Scientist: The target is a DUF1499 domain-containing protein from Halobacillus.

Target sequence: MAKEWLGVRNGELAPCPNSPNCISTQAQRPPQKMESLPFFHDKDGAKNVILNIIGAEKGTEIQSQHEDYLHVVFTSKFLKFKDDVEFYFDQLEERVHFRSASRVGCIDFGVNRKRMERISKEYLDQMKGASS

Starting minibinder: DDEDDEEDEEAVEEIDFDFGLKQAQLFGVKSVNEFFRKLVENANLRKDEKLFKKGINIIRKLAKKKGLYDVFEKEYEKVKAKKAAQ

Modelled complex:
Amino acid sequence: MAKEWLGVRNGELAPCPNSPNCISTQAQRPPQKMESLPFFHDKDGAKNVILNIIGAEKGTEIQSQHEDYLHVVFTSKFLKFKDDVEFYFDQLEERVHFRSASRVGCIDFGVNRKRMERISKEYLDQMKGASS
Amino acid sequence: DDEDDEEDEEAVEEIDFDFGLKQAQLFGVKSVNEFFRKLVENANLRKDEKLFKKGINIIRKLAKKKGLYDVFEKEYEKVKAKKAAQ
């Protein structure tokens, strides 16, 4: 079982271990992979939209924030599990990469995927609403 | 009591048991029996008696809804017996 790091190394978030409780835009396995998100206008715009979405979510706590990186911890309401959600705002590709993974255990009933699907949809909806 | 049951029912409704089992099987879980054992282990990861009991109750409700209550209880008894032998 790979022990993953937090943060960005050489333009990459940590790989997902061989378990269903990790989702990443940079994963190789289809059950763990999701599409990255485009920037709206620039990196700061993309980051601000993500922060706004996170701020409206319950059970979130921003752990660290840097120019092109955001680390948020989500706490599940019914069992208080902690999930690490990371965003990497890749200036070169102009893409938002993300990883959502449970800290412990190996079973999440799809919580990490459902979370990132919800966040991705809201992000893209705001992008659509802002285009003219 | 009644509010605890309502909160547990909300959690049960949000959980997609079949999706969770299929995902676990893609990553090496061989059976629903093993899946239940891993769920019990997950419930105990925070070493909090109240959260553990809540987790077990949620798993029981999921198992009952799927017609797997006896399967779960058998696996849970195995986990309890192993821990007591330590």

All structures and binding effects here are computed estimates, and none has been tested experimentally.

The first step changes the binder's Ile15 to Val and Ala24 to Leu. What happens?

Colleague: Predicted binding is weaker, so the starting design remains the parent, the best so far. In a binder loop, Val15 still meets the target's Phe78 and Phe109, while Leu24 in helix 2 reaches target Pro20 and Ile107. Those contacts don't explain the decline.

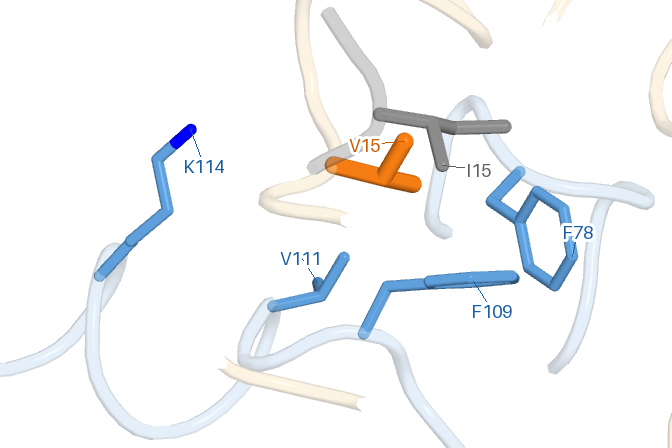
Ile15 to Val near target Phe78 and Phe109, with the old side chain gray, the new one orange and target residues blue. Throughout, dashed lines are the polar contacts of just the one model drawn; the description keeps to bonds found in a majority of the models.

Scientist: What about Arg46 to Leu, in a loop, with Lys54 to Arg in helix 4?

Colleague: Predicted binding is about the same, and the parent stays. Leu46 keeps target Phe81 but cannot make arginine's hydrogen bonds to the Leu79 and Lys80 backbone. Position 54 loses target Phe78. These contacts appear dispensable here.

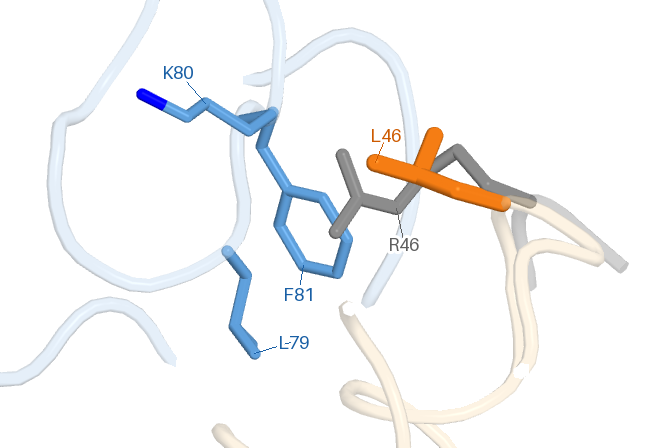
Arg46 to Leu beside target Leu79, Lys80 and Phe81.

Scientist: And Gly20 to Ser with Phe27 to Glu, both in helix 2?

Colleague: The predicted effect is negative. Ser20 adds a hydrogen bond to the target's Phe109 backbone. Glu27 forms a salt bridge with target Arg29 but gives up the ring's contacts with Pro20, Pro31 and Gln32, possibly a poor trade.

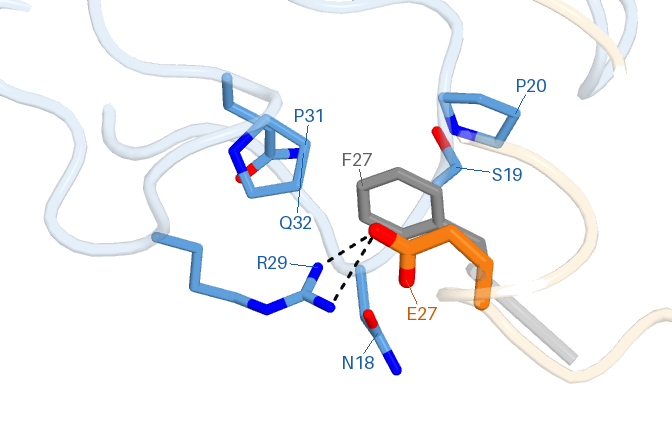
Phe27 to Glu among target Pro20, Arg29, Pro31 and Gln32.

Scientist: How does Glu14 to Gln, in helix 1, fare with Arg46 to Ile?

Colleague: Predicted binding hardly changes, so neither is kept. Glu14 only grazes target Lys114, and Gln14 has no stable partner. Ile46 rests against target Leu79 and Phe81 without the backbone hydrogen bonds, again suggesting that arginine is replaceable.

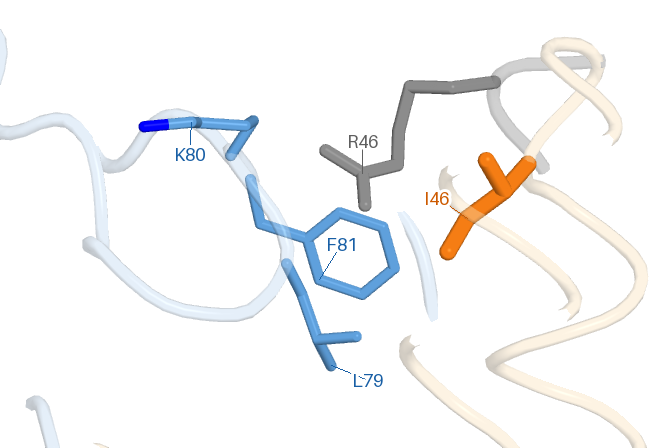
Arg46 to Ile near target Leu79, Lys80 and Phe81.

Scientist: Next comes Asp2 to Glu in helix 1, with Asn42 to Gln in helix 3.

Colleague: Predicted binding is stronger, and this becomes the parent. Asn42 hydrogen-bonds to the target's Ile107 backbone. Glutamine, one carbon longer, keeps that bond, adds one to the Cys106 backbone and lies against Phe81, Gly105 and Ile107. Position 2 makes no lasting contact either way, so Gln42 is the likelier cause, though it isn't tested alone.

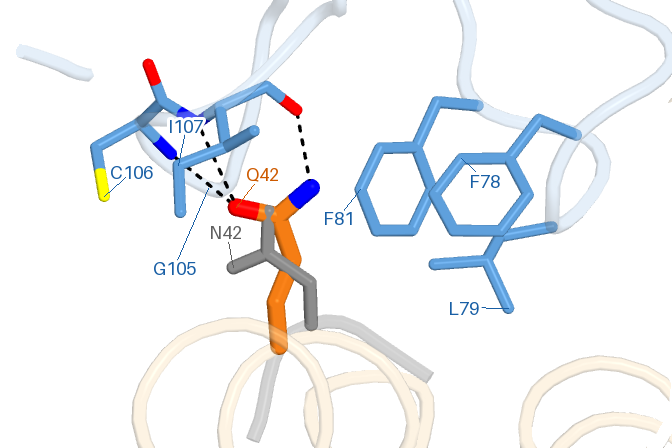
Asn42 to Gln beside target Phe81, Gly105, Cys106 and Ile107.

Scientist: What do Ile15 to Val and Phe27 to Met do together?

Colleague: They weaken predicted binding. Val15 retains both target phenylalanines. Phe27 spans target Asn18 to Pro20 as well as Arg29, Pro31 and Gln32, whereas Met27 reaches only Pro20 and Cys106. That smaller footprint may contribute.

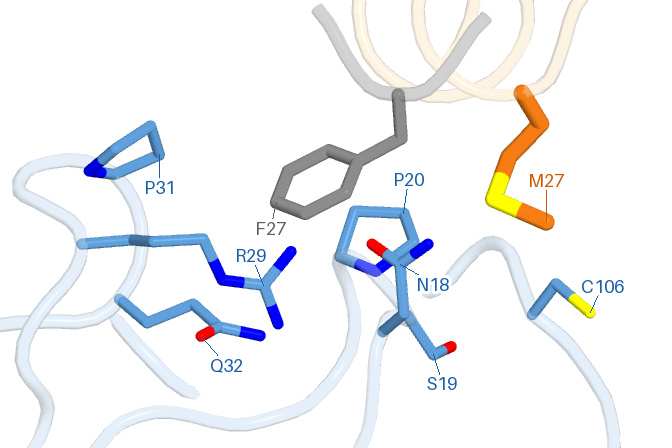
Phe27 to Met near target Pro20, Pro31 and Cys106.

Scientist: Suppose loop residue Asp16 goes to Asn, and Phe35 in helix 3 to Trp?

Colleague: The predicted effect is strongly negative. Neutral Asn16 loses the salt bridge to target Lys114, although its backbone bonds to that of Phe109. Trp35 meets target Ile107 and Phe109 just as phenylalanine does. Its bulk may fit poorly, but the contacts don't settle which edit hurts.

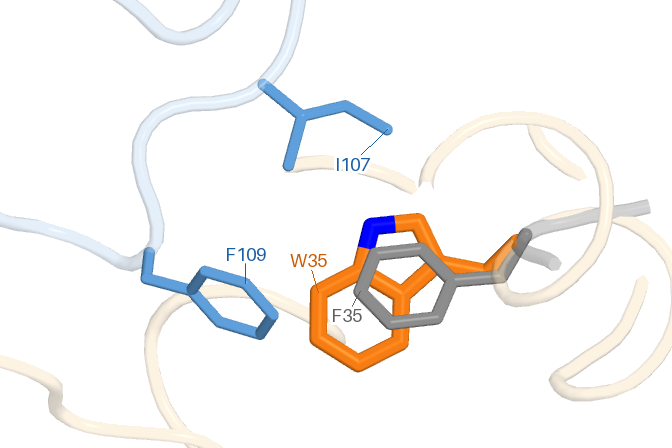
Phe35 to Trp against target Ile107 and Phe109.

Scientist: And Phe17 to Glu alone, in helix 2?

Colleague: Predicted binding is far weaker. Phe17 only brushes target Phe109, and Glu17 has no consistent contact. Nearby, the binder's salt bridges from Glu14 to target Lys77 and from Asp16 to Lys114 disappear. I infer that the ring supports this part of the binder in a way a charged group cannot.

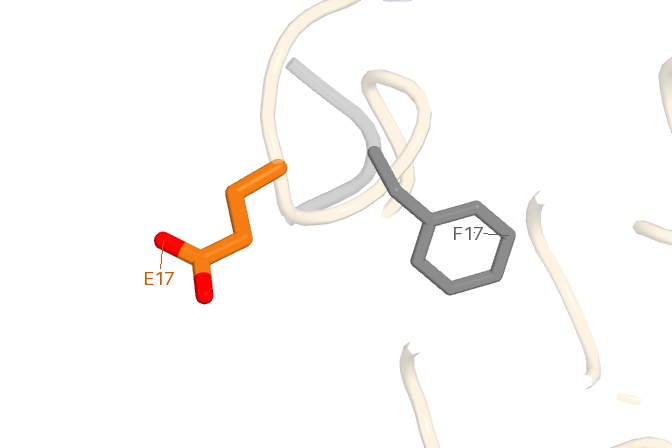
Phe17 to Glu, with the old binder overlaid on the new pose and no target residue close enough to draw.

Scientist: How about Ile15 to Met with Phe35 to Leu?

Colleague: This pair has a negative predicted effect. Met15 still touches target Phe78 and Phe109, while Leu35 keeps Ile107 but loses Phe109. An aromatic ring may cover that hydrophobic surface better than leucine.

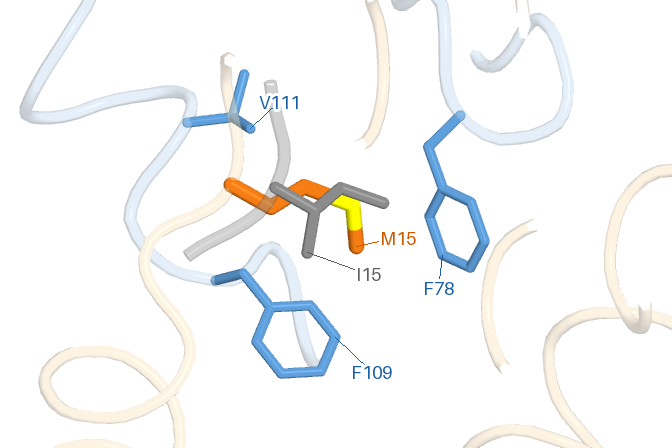
Ile15 to Met beside target Phe78, Phe109 and Val111.

Scientist: What does Ala11 to Val do in helix 1?

Colleague: It strengthens predicted binding and is carried forward. Alanine scarcely reaches target Lys77, whereas valine sits against both Lys77 and Phe78. The extra methyl groups plausibly add nonpolar contact, and the gain comes even though binder Asp16 loses its salt bridge.

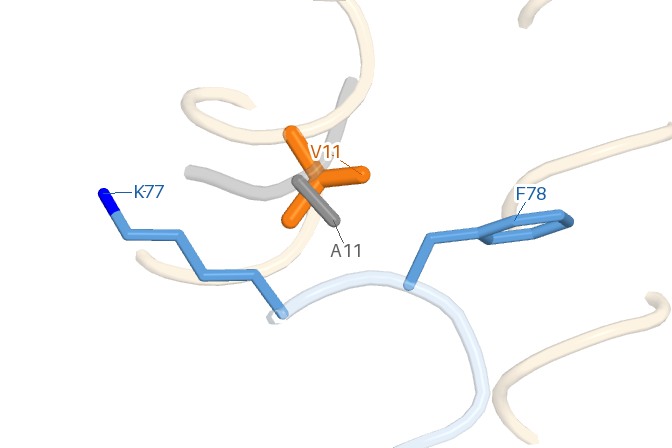
Ala11 to Val next to target Lys77 and Phe78.

Scientist: And Phe27 to Met by itself?

Colleague: Predicted binding weakens. Methionine holds target Asn18, Ser19 and Pro20 but lets go of Arg29, Pro31 and Gln32. A flexible chain seems unable to bridge both stretches as the broad ring does.

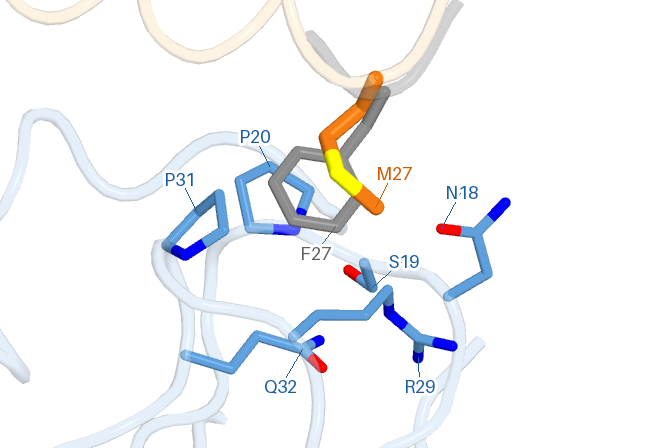
Phe27 to Met among target Asn18, Ser19, Pro20, Arg29, Pro31 and Gln32.

Scientist: What follows from Gln23 to Phe, also in helix 2?

Colleague: The predicted effect is negative. Gln23 hydrogen-bonds to the backbone of target Pro20 and Gly110. Phenylalanine touches Pro20 and Pro31 but cannot make those bonds, so this spot probably suits a polar group.

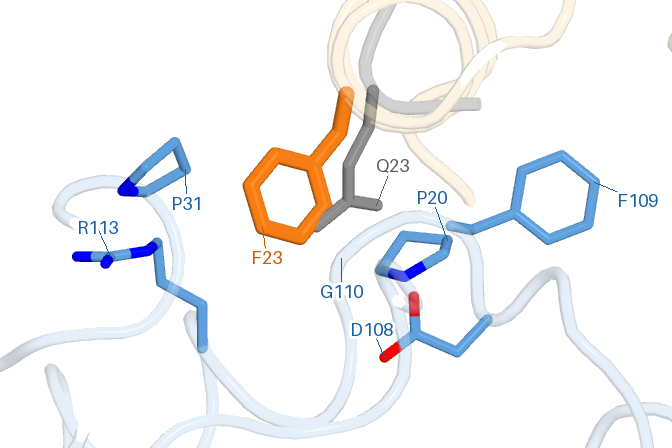
Gln23 to Phe near target Pro20, Pro31 and Gly110.

Scientist: Now take Val11 to Asn with Phe35 to Leu.

Colleague: Binding is predicted to be weaker. Polar Asn11 keeps target Lys77 but loses Phe78, and Leu35 again loses Phe109. Each gives up contact with an aromatic ring, so either could be responsible.

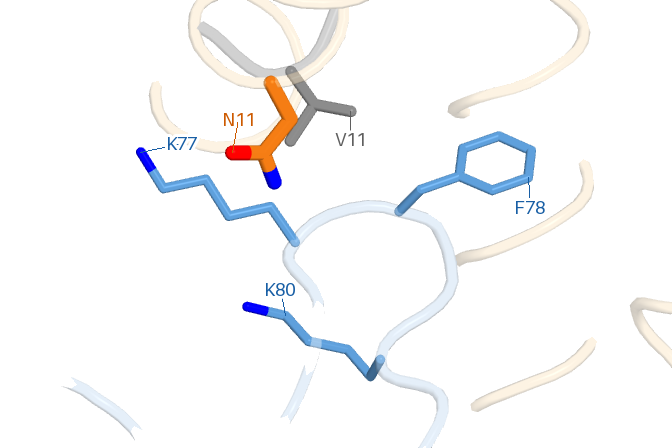
Val11 to Asn near target Lys77, Phe78 and Lys80.

Scientist: What about Phe27 to Leu?

Colleague: Predicted binding is weaker than the parent's. Leucine touches only target Pro20 and Cys106, abandoning the rest of the ring's patch. As with methionine, being hydrophobic is apparently insufficient without the flat, wide shape.

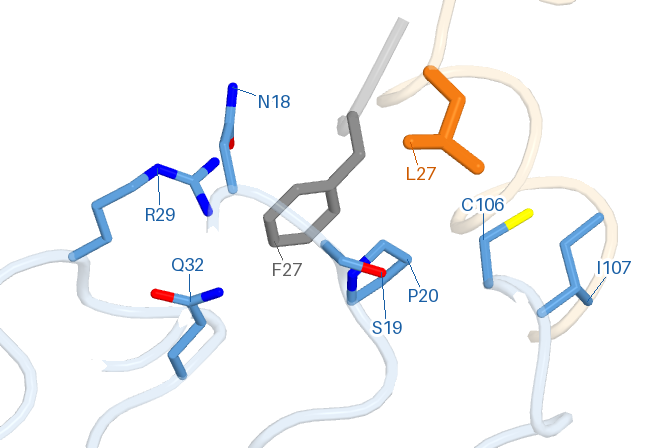
Phe27 to Leu near target Pro20, Arg29, Gln32 and Cys106.

Scientist: And Val12 to Ala in helix 1, with Arg46 to Gln?

Colleague: The predicted effect is positive, giving a new parent. Neither residue at position 12 engages the target steadily. Gln46 keeps target Phe81 and bonds to the Leu79 backbone, where this parent's arginine bonds to that of Lys80. Binder Asp16 also regains Lys114. A neutral hydrogen-bond donor may suit a site beside a lysine, but the credit can't be divided between the edits.

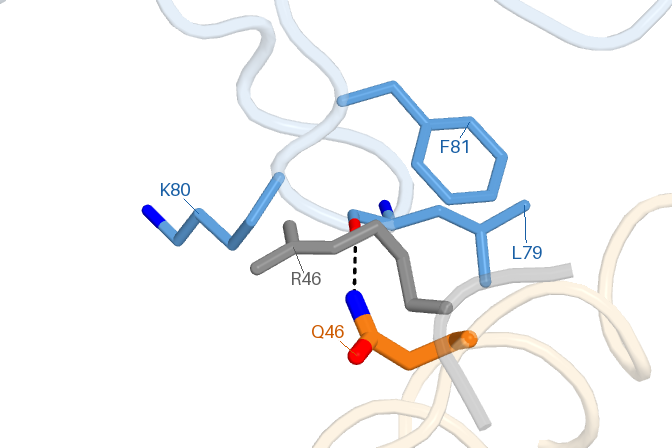
Arg46 to Gln beside target Leu79, Lys80 and Phe81.

Scientist: What happens with Val11 to Ala and Gln46 to Arg?

Colleague: Predicted binding becomes much weaker. Ala11 still touches target Lys77, and Arg46 keeps Leu79 and Phe81 while adding a backbone bond to Lys80. The contacts don't account for the drop, though it agrees with the earlier gains that these edits reverse.

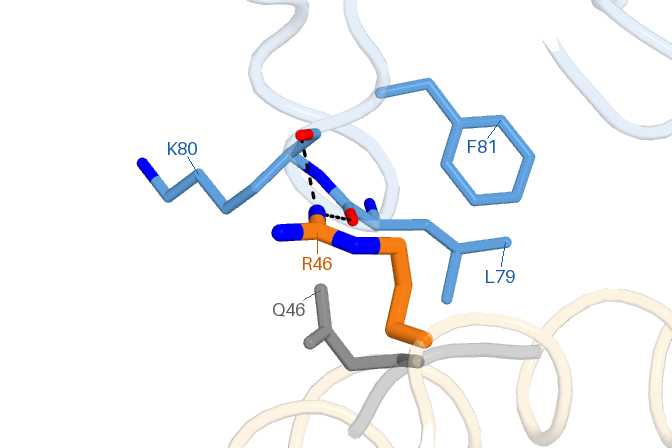
Gln46 to Arg near target Leu79, Lys80 and Phe81.

Scientist: How about Gln42 to Arg, with Leu62 to Trp in helix 4?

Colleague: Together they have a large negative predicted effect. Arg42 keeps the target's Ile107 backbone bond and reaches Phe81, but trades the Cys106 bond for one to Val104 and loses the snug fit against Gly105 and Ile107. Trp62 loses leucine's contact with target Phe109. Both may be too large for their places.

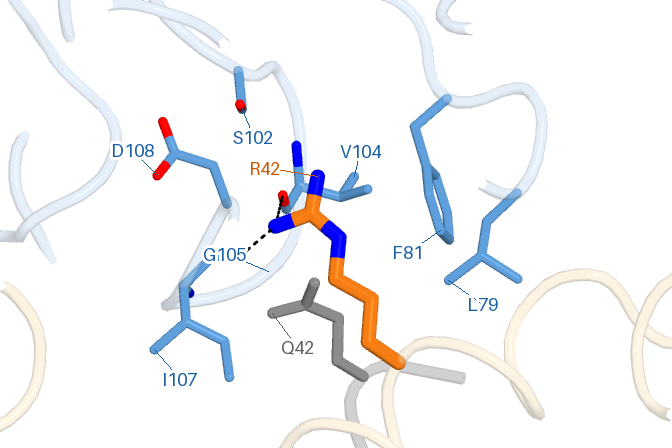
Gln42 to Arg near target Phe81, Val104, Gly105 and Ile107.

Scientist: And Leu26 to Met in helix 2, with Leu62 to Ala?

Colleague: Predicted binding is weaker, so the parent stands. Met26 preserves contact with target Pro31, and its backbone gains a hydrogen bond to Arg29. Ala62 no longer reaches target Phe109, and binder Ile15 loses Phe78. Thinner hydrophobic coverage is a plausible cause.

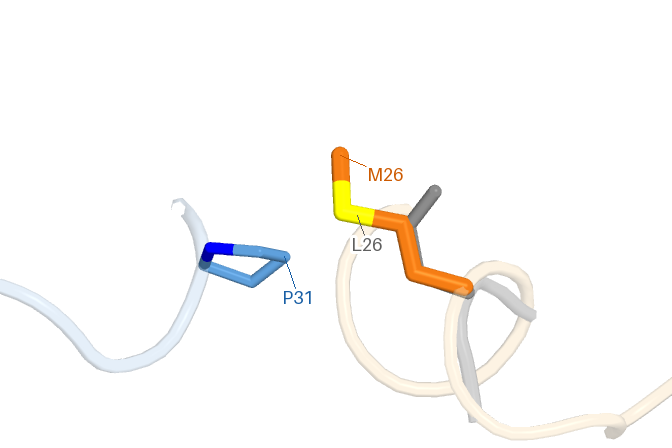
Leu26 to Met beside target Pro31.

Scientist: Which design comes out best overall?

Colleague: The one carrying Asp2 to Glu, Ala11 to Val, Val12 to Ala, Asn42 to Gln and Arg46 to Gln. Its predicted binding is far stronger than the starting design's, and the modeled interface is confident.

Final sequence: DEEDDEEDEEVAEEIDFDFGLKQAQLFGVKSVNEFFRKLVEQANLQKDEKLFKKGINIIRKLAKKKGLYDVFEKEYEKVKAKKAAQ

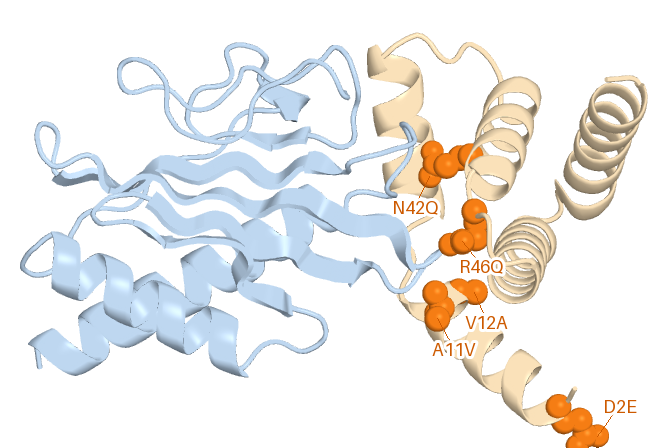
The final complex, with the target pale blue, the binder pale orange and side chains that differ from the start as orange spheres.

Scientist: So what does this target want from a binder?

Colleague: The predictions favor hydrophobic cover over the target's Phe78, Ile107 and Phe109, supplied by binder Ile15, Phe19, Phe35, Leu39, Ile58, Ile59 and Leu62. They also favor an aromatic ring at binder position 27, spanning the target's Pro20 and Pro31 patches, valine at 11 beside target Lys77, and keeping Phe17 despite its slight direct contact.

Where the target offers its backbone, glutamine is favored: at 42 for Cys106 and Ile107, at 46 for Leu79, and at 23, where phenylalanine does worse. Binder Glu14 and Asp16 add salt bridges to target Lys77 and Lys114.

The clearest things to avoid are glutamate at 17, phenylalanine at 23, and methionine or leucine at 27. Resizing 35 or 62, replacing Ile15, or putting arginine at 42 or 46 also looks unfavorable, though that evidence comes only from paired edits.